# Designing a minibinder against a COQ10 START domain protein

The target is a coenzyme Q-binding COQ10 START domain-containing protein from Psittacicella, possibly a single domain of it. Its binding site joins a strand and loop region to a largely hydrophobic helix.

Target sequence: MIVEHSIDVEYTCEQMFNLVANYEDYPIFIKNCKSSKTFTQKDNEVVAELEMSFAGISQKFSTLTKFYPNEKITMDLAEGPFEKLRGFWLFSDISSEGSGKKTRVQFYMDYKMNLFIEFLVGNKFKLAMVNMVDSFIHRAQTIYS

Starting binder, 85 residues: SPLAGMTLEEMLQFLQAAMPMLEQMKAAAEAGESEGSPVYVDESPEGIEEHEELMEDVEEEIAFVRRMMRHNPGPRRHRHHHRNN

The predicted pose of the binder on its target:
Amino acid sequence: MIVEHSIDVEYTCEQMFNLVANYEDYPIFIKNCKSSKTFTQKDNEVVAELEMSFAGISQKFSTLTKFYPNEKITMDLAEGPFEKLRGFWLFSDISSEGSGKKTRVQFYMDYKMNLFIEFLVGNKFKLAMVNMVDSFIHRAQTIYS
Amino acid sequence: SPLAGMTLEEMLQFLQAAMPMLEQMKAAAEAGESEGSPVYVDESPEGIEEHEELMEDVEEEIAFVRRMMRHNPGPRRHRHHHRNN
């Protein structure tokens, strides 16, 4: 299953990278996120643990997450109810004349759940990932004005 | 759909195998023993009630697939039963 979604925003790559990288704030503004925690592994690597809720079913998973400041975040499955999970965020400066105040934020995720878990959560996980990306538009407006 | 492309027999086997797993998840939630599970039923009355509704839908789907197998012997592609949204 592939999730691809992007947003264009009037904020810098640094601003948007910092929002997306701050996993522990996710429960404040991401509708389906019950908790989000990070555990530092190395300089630019964390294990990010997310707990998502879908109509009475909760799902917890973690990724090995690597940060490339202001440019990219990569995610690979660490633990969770997935056969496969791989993803990334890209932050591209699309401003005119070098202002730096317009960024394309791209999200990509390729995942597969076992048949029983797919039956339980189905399309709700994919929709939650798309909605998560869109919620960063409103979060940026709140934080950066 | 995770069930798309299954024969009626494969669908029946999947649904029948799913019921004891759903029962175990409900029992864990009722006992407050969900901690450590990567997928679990919320321990609130609302979460348990929503899970019970899912279990009822699965029982109805089992009954529907059995009726289809009796009236249409031989391999047929399963169509999702639309009785509950």
């Amino acid at each position: 299953m592939i999730v691809e979604h992007s947003i264009d925003v009037e904020y810098t790559c640094e601003q948007m990278f910092n929002l997306v990288a701050n996993y522990e704030d996710y429960p404040i503004f991401i509708k389906n996120c019950k908790s989000s925690k990070t555990f530092t592994q190395k300089d630019n690597e964390v294990v990010a643990e997310l707990e998502m809720s879908f109509a009475g079913i909760s799902q917890k998973f973690s990724t090995l997450t690597k940060f490339y400041p202001n440019e990219k975040i990569t995610m690979d499955l660490a633990e969770g109810p997935f056969e496969k999970l791989r993803g990334f965020w890209l932050f591209s400066d699309i401003s005119s004349e070098g202002s730096g105040k317009k960024t394309r934020v791209q999200f990509y995720m390729d995942y597969k759940m076992n048949l029983f878990i797919e039956f339980l959560v189905g399309n709700k996980f994919k929709l939650a990932m798309v909605n998560m990306v869109d919620s960063f538009i409103h979060r940026a407006q709140t934080i950066y004005s | 759909s995770p069930l798309a492309g299954m024969t009626l027999e494969e669908m029946l086997q999947f649904l029948q195998a799913a019921m004891p797993m759903l029962e175990q998840m409900k029992a864990a939630a009722e006992a407050g023993e969900s901690e450590g599970s990567p997928v679990y039923v919320d321990e609130s009355p609302e979460g348990i009630e929503e899970h019970e509704e899912l279990m009822e839908d699965v029982e109805e789907e089992i009954a529907f697939v059995r009726r289809m197998m009796r009236h249409n012997p031989g391999p047929r592609r399963h169509r999702h039963h639309h009785r509950n949204n």

Initially, binder loop residues Y40 and D42 form backbone hydrogen bonds with target S58 and G56, while the binder's two helices lie against target residues including L115, F116 and F119. Each design is compared with the baseline, the best design so far. All structures and binding outcomes here are computed, not measured.

## Design 1: V39Y

The V39Y variant, set against the starting baseline, is predicted to be a stronger binder. In the binder's loop, valine contacts target P81 and I117. Tyrosine keeps these, reaches target I57 and Q59, and hydrogen bonds to the P81 backbone. Its ring and hydroxyl probably suit a site offering both nonpolar surface and a polar partner. Elsewhere, binder L22 shifts from target F116 to L120, and binder M25 moves onto target I57. V39Y is carried forward.

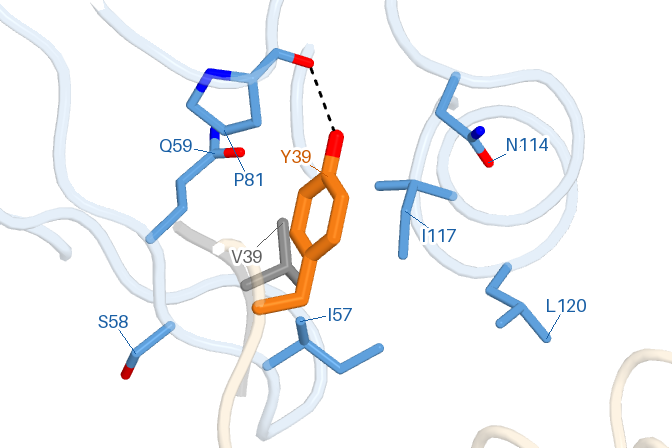
V39Y is shown near target I57, Q59, P81 and I117, with the old side chain gray, the new one orange and target residues blue. These views use one predicted model apiece and draw its polar contacts as dashes; a bond that most other predictions lack is treated as absent in the text.

## Design 2: H51F

Predicted binding improves with H51F. Histidine, in the binder's second helix, rests against target G56, and phenylalanine extends the contact to I57. A nonpolar ring plausibly makes a better cover for the exposed glycine backbone and neighboring isoleucine. H51F joins the baseline.

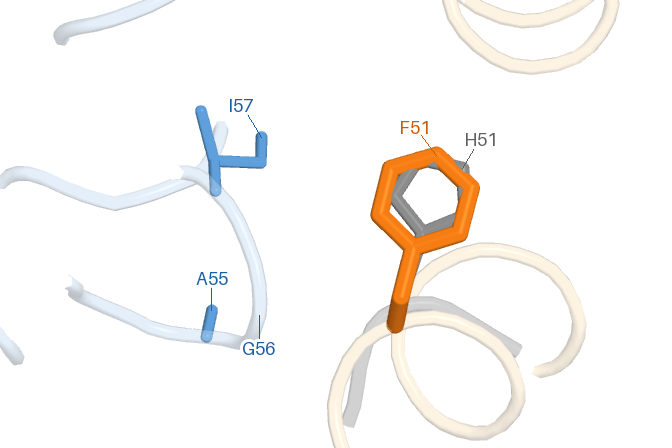
H51F is shown with target A55, G56 and I57.

## Design 3: A18S and E59R

The computed effect of A18S with E59R is neutral. In the binder's first helix, alanine grazes target L120, and serine grazes F116 and L120. Binder position 59, in the second helix, makes no lasting contact with either charge. Neither replacement is kept.

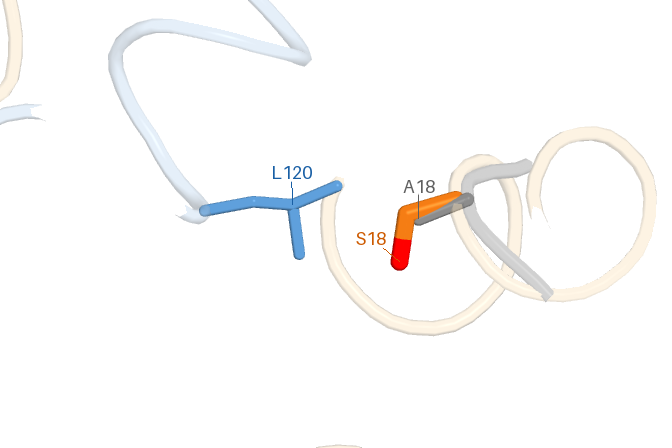
A18S is shown beside target L120.

## Design 4: A18S

Tested alone, A18S is expected to come out about level with the baseline. Serine again only brushes target F116 and L120, so its hydroxyl apparently gains and costs little. Alanine stays.

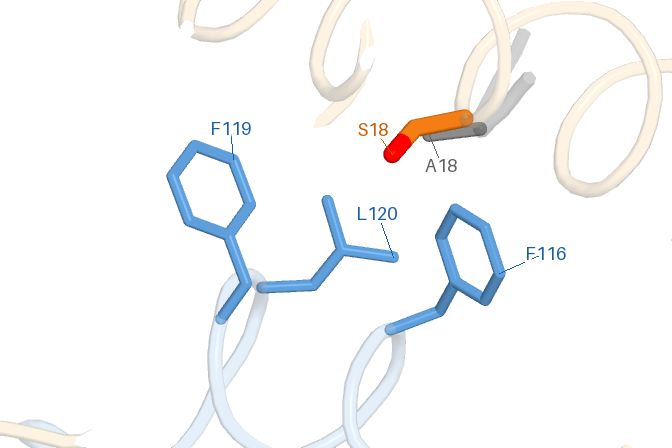
A18S is shown with target F116, F119 and L120.

## Design 5: P2V

With P2V installed, the binder is predicted to be roughly equivalent. Proline, in the binder's N-terminal loop, lightly touches target L115 and F119, whereas valine sits firmly against L115, E118 and F119. The added contact brings no evident benefit, and proline is retained.

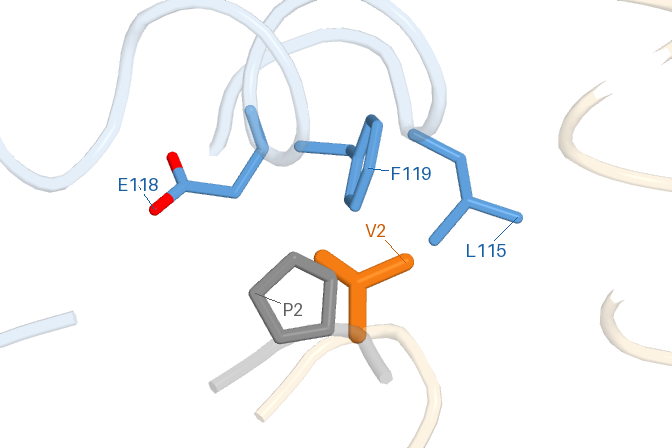
P2V is shown with target L115, E118 and F119.

## Design 6: Y39V

Y39V sharply weakens predicted affinity. Valine still meets target P81 and I117 but loses I57, Q59 and the hydrogen bond to the P81 backbone. Binder A18, L22 and M25 settle against target F116, evidently without compensating. This reversal supports the value of tyrosine's reach and hydroxyl, and Y39 stays.

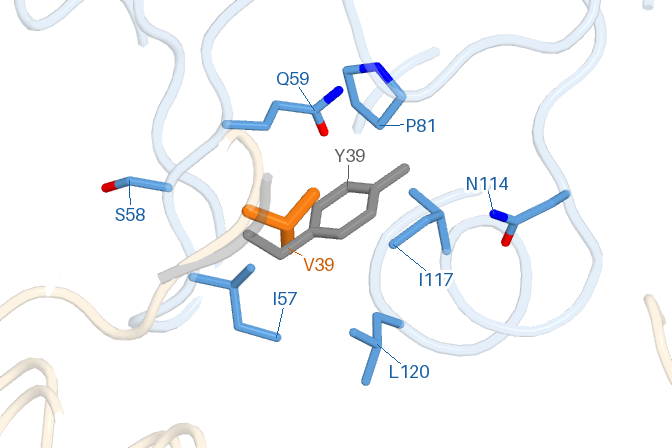
Y39V is shown near target I57, Q59, P81 and I117.

## Design 7: P75T

The P75T variant is modelled as a binder comparable to the baseline. Neither proline nor threonine, in the binder's C-terminal tail, holds a contact with the target. The baseline stands.

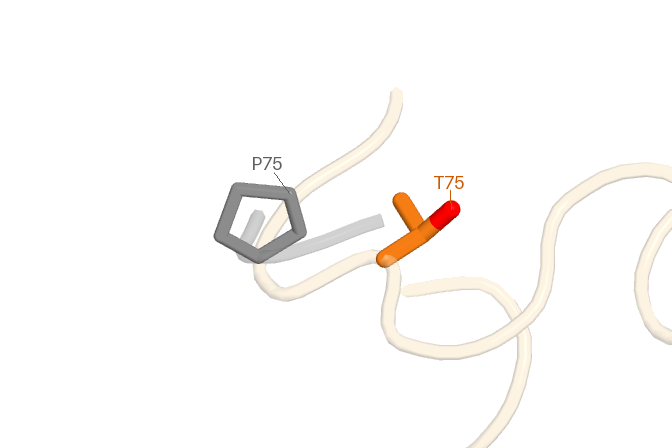
P75T is shown with the old binder laid onto the new pose and no target residue close enough to draw.

## Design 8: A18S and H80N

Predicted binding is essentially unchanged by A18S with H80N. Binder S18 now lies against target L120, which alanine only grazes, while tail position 80 has no persistent contact as histidine or asparagine. Neither replacement is adopted.

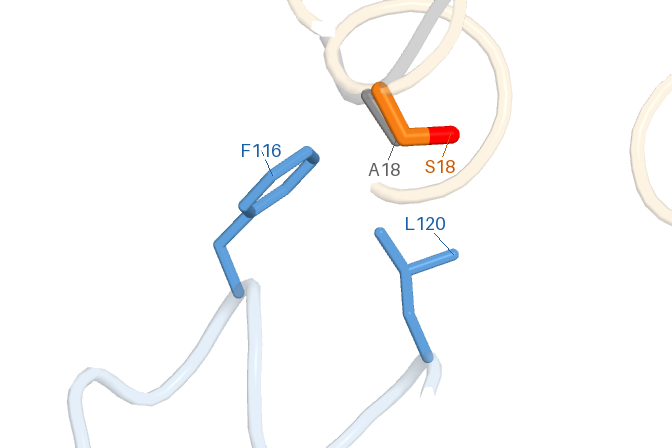
A18S is shown with target F116 and L120.

## Design 9: F14V and A18S

The predicted effect of F14V with A18S is neutral. Phenylalanine, in the binder's first helix, contacts target L115 and F116; valine contacts F116 and F119, and binder S18 again meets target L120. A smaller hydrophobic residue thus seems adequate at position 14, at least alongside serine. The baseline is unchanged.

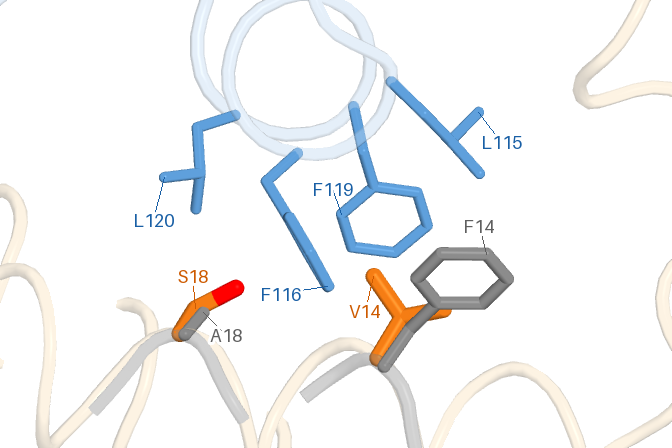
F14V and A18S are shown with target L115, F116, F119 and L120.

## Design 10: L15V and P20Q

If L15V and P20Q are tested together, the design is expected to come out ahead of the baseline. Both lie in the binder's first helix. Position 15 contacts target F119 before and after, position 20 has no steady contact either way, and binder A18 gains contact with target F119. Removing a proline may steady the helix, but this pair alone cannot assign the credit. Both replacements are carried forward.

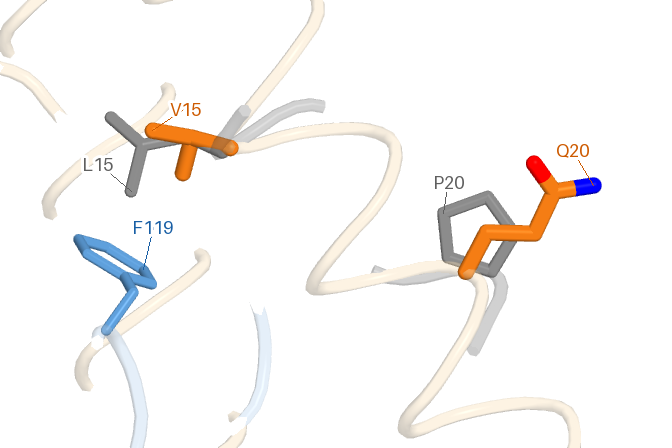
L15V and P20Q are shown with target F119.

## Design 11: A17L

With A17L installed, the binder is computed to be about equivalent. Alanine in the binder's first helix already contacts target F116, and the larger leucine finds no further partner. Alanine is retained.

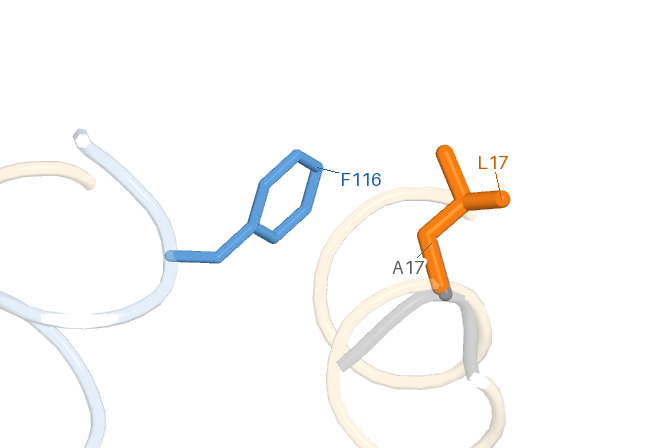
A17L is shown beside target F116.

## Design 12: A17I and E61M

A17I with E61M leaves predicted affinity much as it is. Binder I17, like alanine, rests on target F116. In the binder's second helix, E61 skims target F119, while methionine makes no lasting contact. Extra hydrophobic bulk appears to offer little here, and neither replacement is kept.

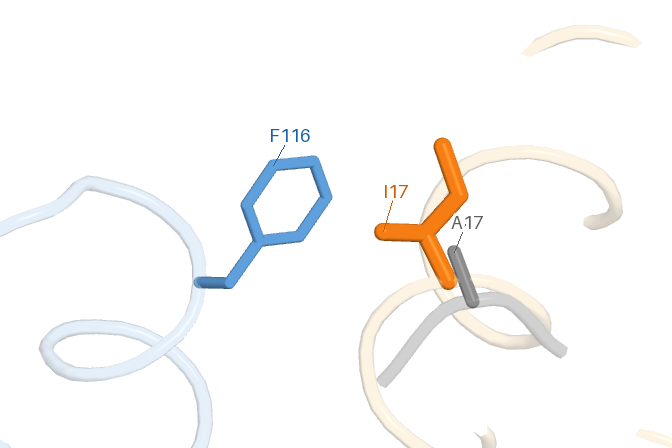
A17I is shown beside target F116.

## Design 13: N84R

The N84R variant is predicted to bind about as well as the baseline. Near the binder's C-terminus, neither asparagine nor arginine engages the target steadily, so the added charge presumably lacks a partner. The baseline stands.

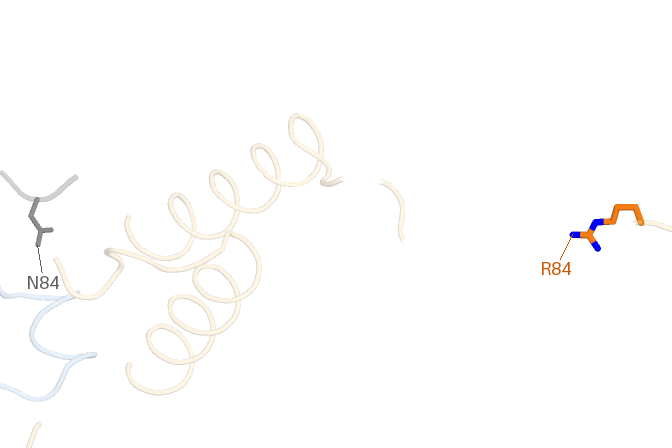
N84R is shown with the old binder laid onto the new pose and no target residue within drawing range.

## Design 14: M25S and S44E

Predicted binding is greatly weakened by M25S with S44E. In the baseline, M25 of the binder's first helix contacts target I57, and binder loop residue S44 grazes target K34. The variant cannot be placed reliably, so its contacts are unknown. Losing methionine's hydrophobic reach may be responsible, but so may altering the loop. Both replacements are discarded.

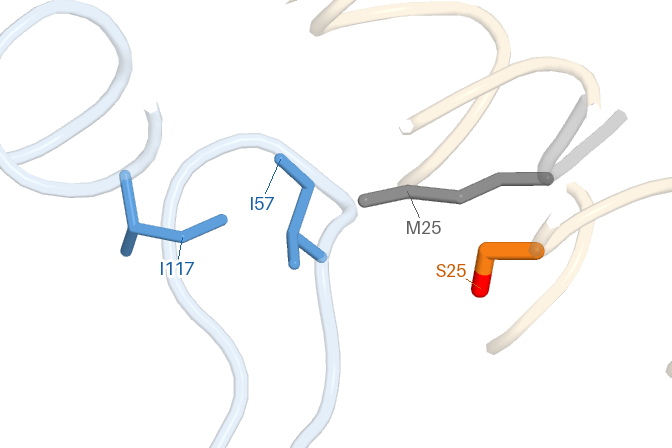
M25S is shown near target I57 and I117, with the variant laid onto the earlier design's pose.

## Design 15: N84P

The modelled effect of N84P is neutral. Proline, like asparagine, makes no sustained target contact, again suggesting that this tail position matters little. Asparagine stays.

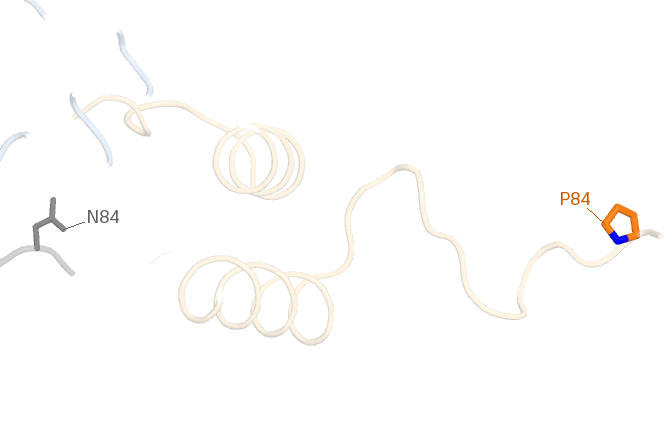
N84P is shown with the old binder laid onto the new pose and no target residue near enough to draw.

## Design 16: F51Q

If F51Q is tested, it is expected to fall behind the baseline. Glutamine keeps contact with target G56 and hydrogen bonds to its backbone, but loses I57, which binder L22 now touches. As with histidine, a polar side chain seems a poorer fit than a nonpolar ring reaching I57, even with the added hydrogen bond. F51 is retained.

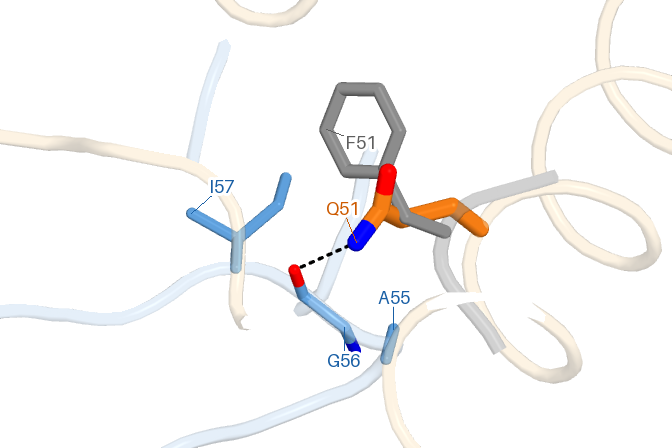
F51Q is shown with target A55, G56 and I57.

## Design 17: V15L

With V15L installed, the binder is predicted to be about equivalent. Both side chains contact target F119, and binder A18 loses its F119 contact at no evident cost. Because Q20 remains, this points to P20Q as the likelier source of the gain in design 10, perhaps through helix stability, since direct contacts do not explain it. V15 stays.

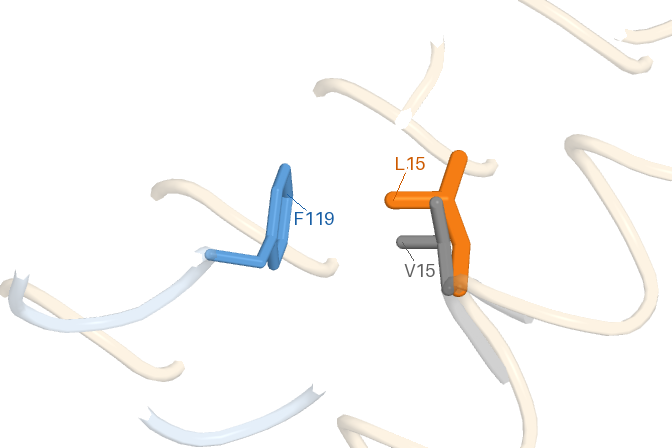
V15L is shown beside target F119.

## Design 18: S44A and L54Y

S44A with L54Y severely weakens predicted affinity. In the baseline, L54 of the binder's second helix lies against target I57 and L120, and binder S44 brushes target K34. No trustworthy pose emerges for the variant. Tyrosine may crowd leucine's site, but this design and design 14 both remove S44, which could itself support the loop. Neither replacement is kept.

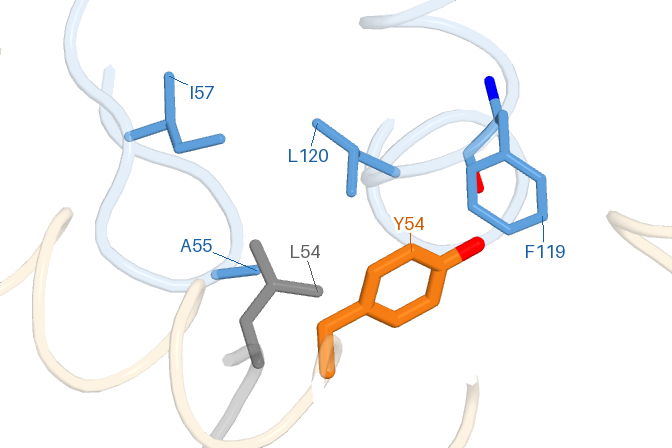
L54Y is shown near target A55, I57, F119 and L120, with the variant laid onto the earlier design's pose.

## Design 19: F14K and L54E

The F14K and L54E variant is predicted to be a weaker binder than the baseline. Binder K14 keeps target L115 but loses phenylalanine's contacts with F116 and F119. Binder E54 keeps target L120, trades I57 for A55, and forms a salt bridge with target K124. Charges on hydrophobic surface probably cost more than the bridge returns, although the two replacements cannot be separated. Both are discarded.

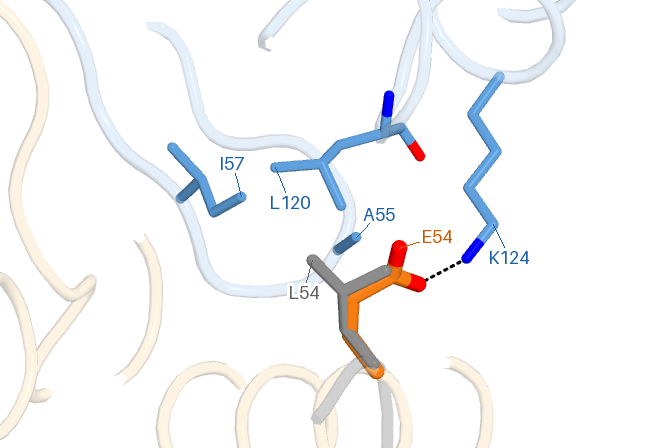
L54E is shown with target A55, I57, L120 and K124.

## The final design

The best binder is design 10, carrying L15V, P20Q, V39Y and H51F. It is predicted to bind far better than the starting design, and its interface is modelled with confidence.

Final sequence: SPLAGMTLEEMLQFVQAAMQMLEQMKAAAEAGESEGSPYYVDESPEGIEEFEELMEDVEEEIAFVRRMMRHNPGPRRHRHHHRNN

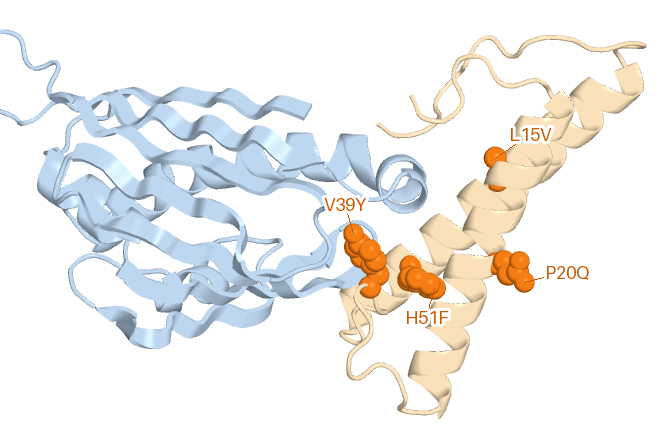
The final complex is shown with the target pale blue, the binder pale orange and side chains that differ from the start as orange spheres.

## What this target wants from a binder

The predictions favor tyrosine at binder position 39, spanning target I57, Q59, P81 and I117 and hydrogen bonding to the P81 backbone, and phenylalanine at 51, covering target G56 and I57. Binder Y40 and D42 supply polar anchors, though neither is varied here: they pair with the target backbone at S58 and G56, and their side chains engage target E51, S53 and K34.

Around these, the predictions favor hydrophobic side chains facing target I57 and the F116, F119 and L120 patch. Binder position 15 accepts valine or leucine, and 14 appears to accept valine. Glutamine seems preferable to proline at 20, while the replacements tried at 2, 17, 18 and in the tail make little difference.

The models argue against valine at binder position 39 and polar histidine or glutamine at 51. With less certainty, because the evidence comes from paired replacements, they favor keeping M25, S44 and L54 and avoiding charge at 14 and 54.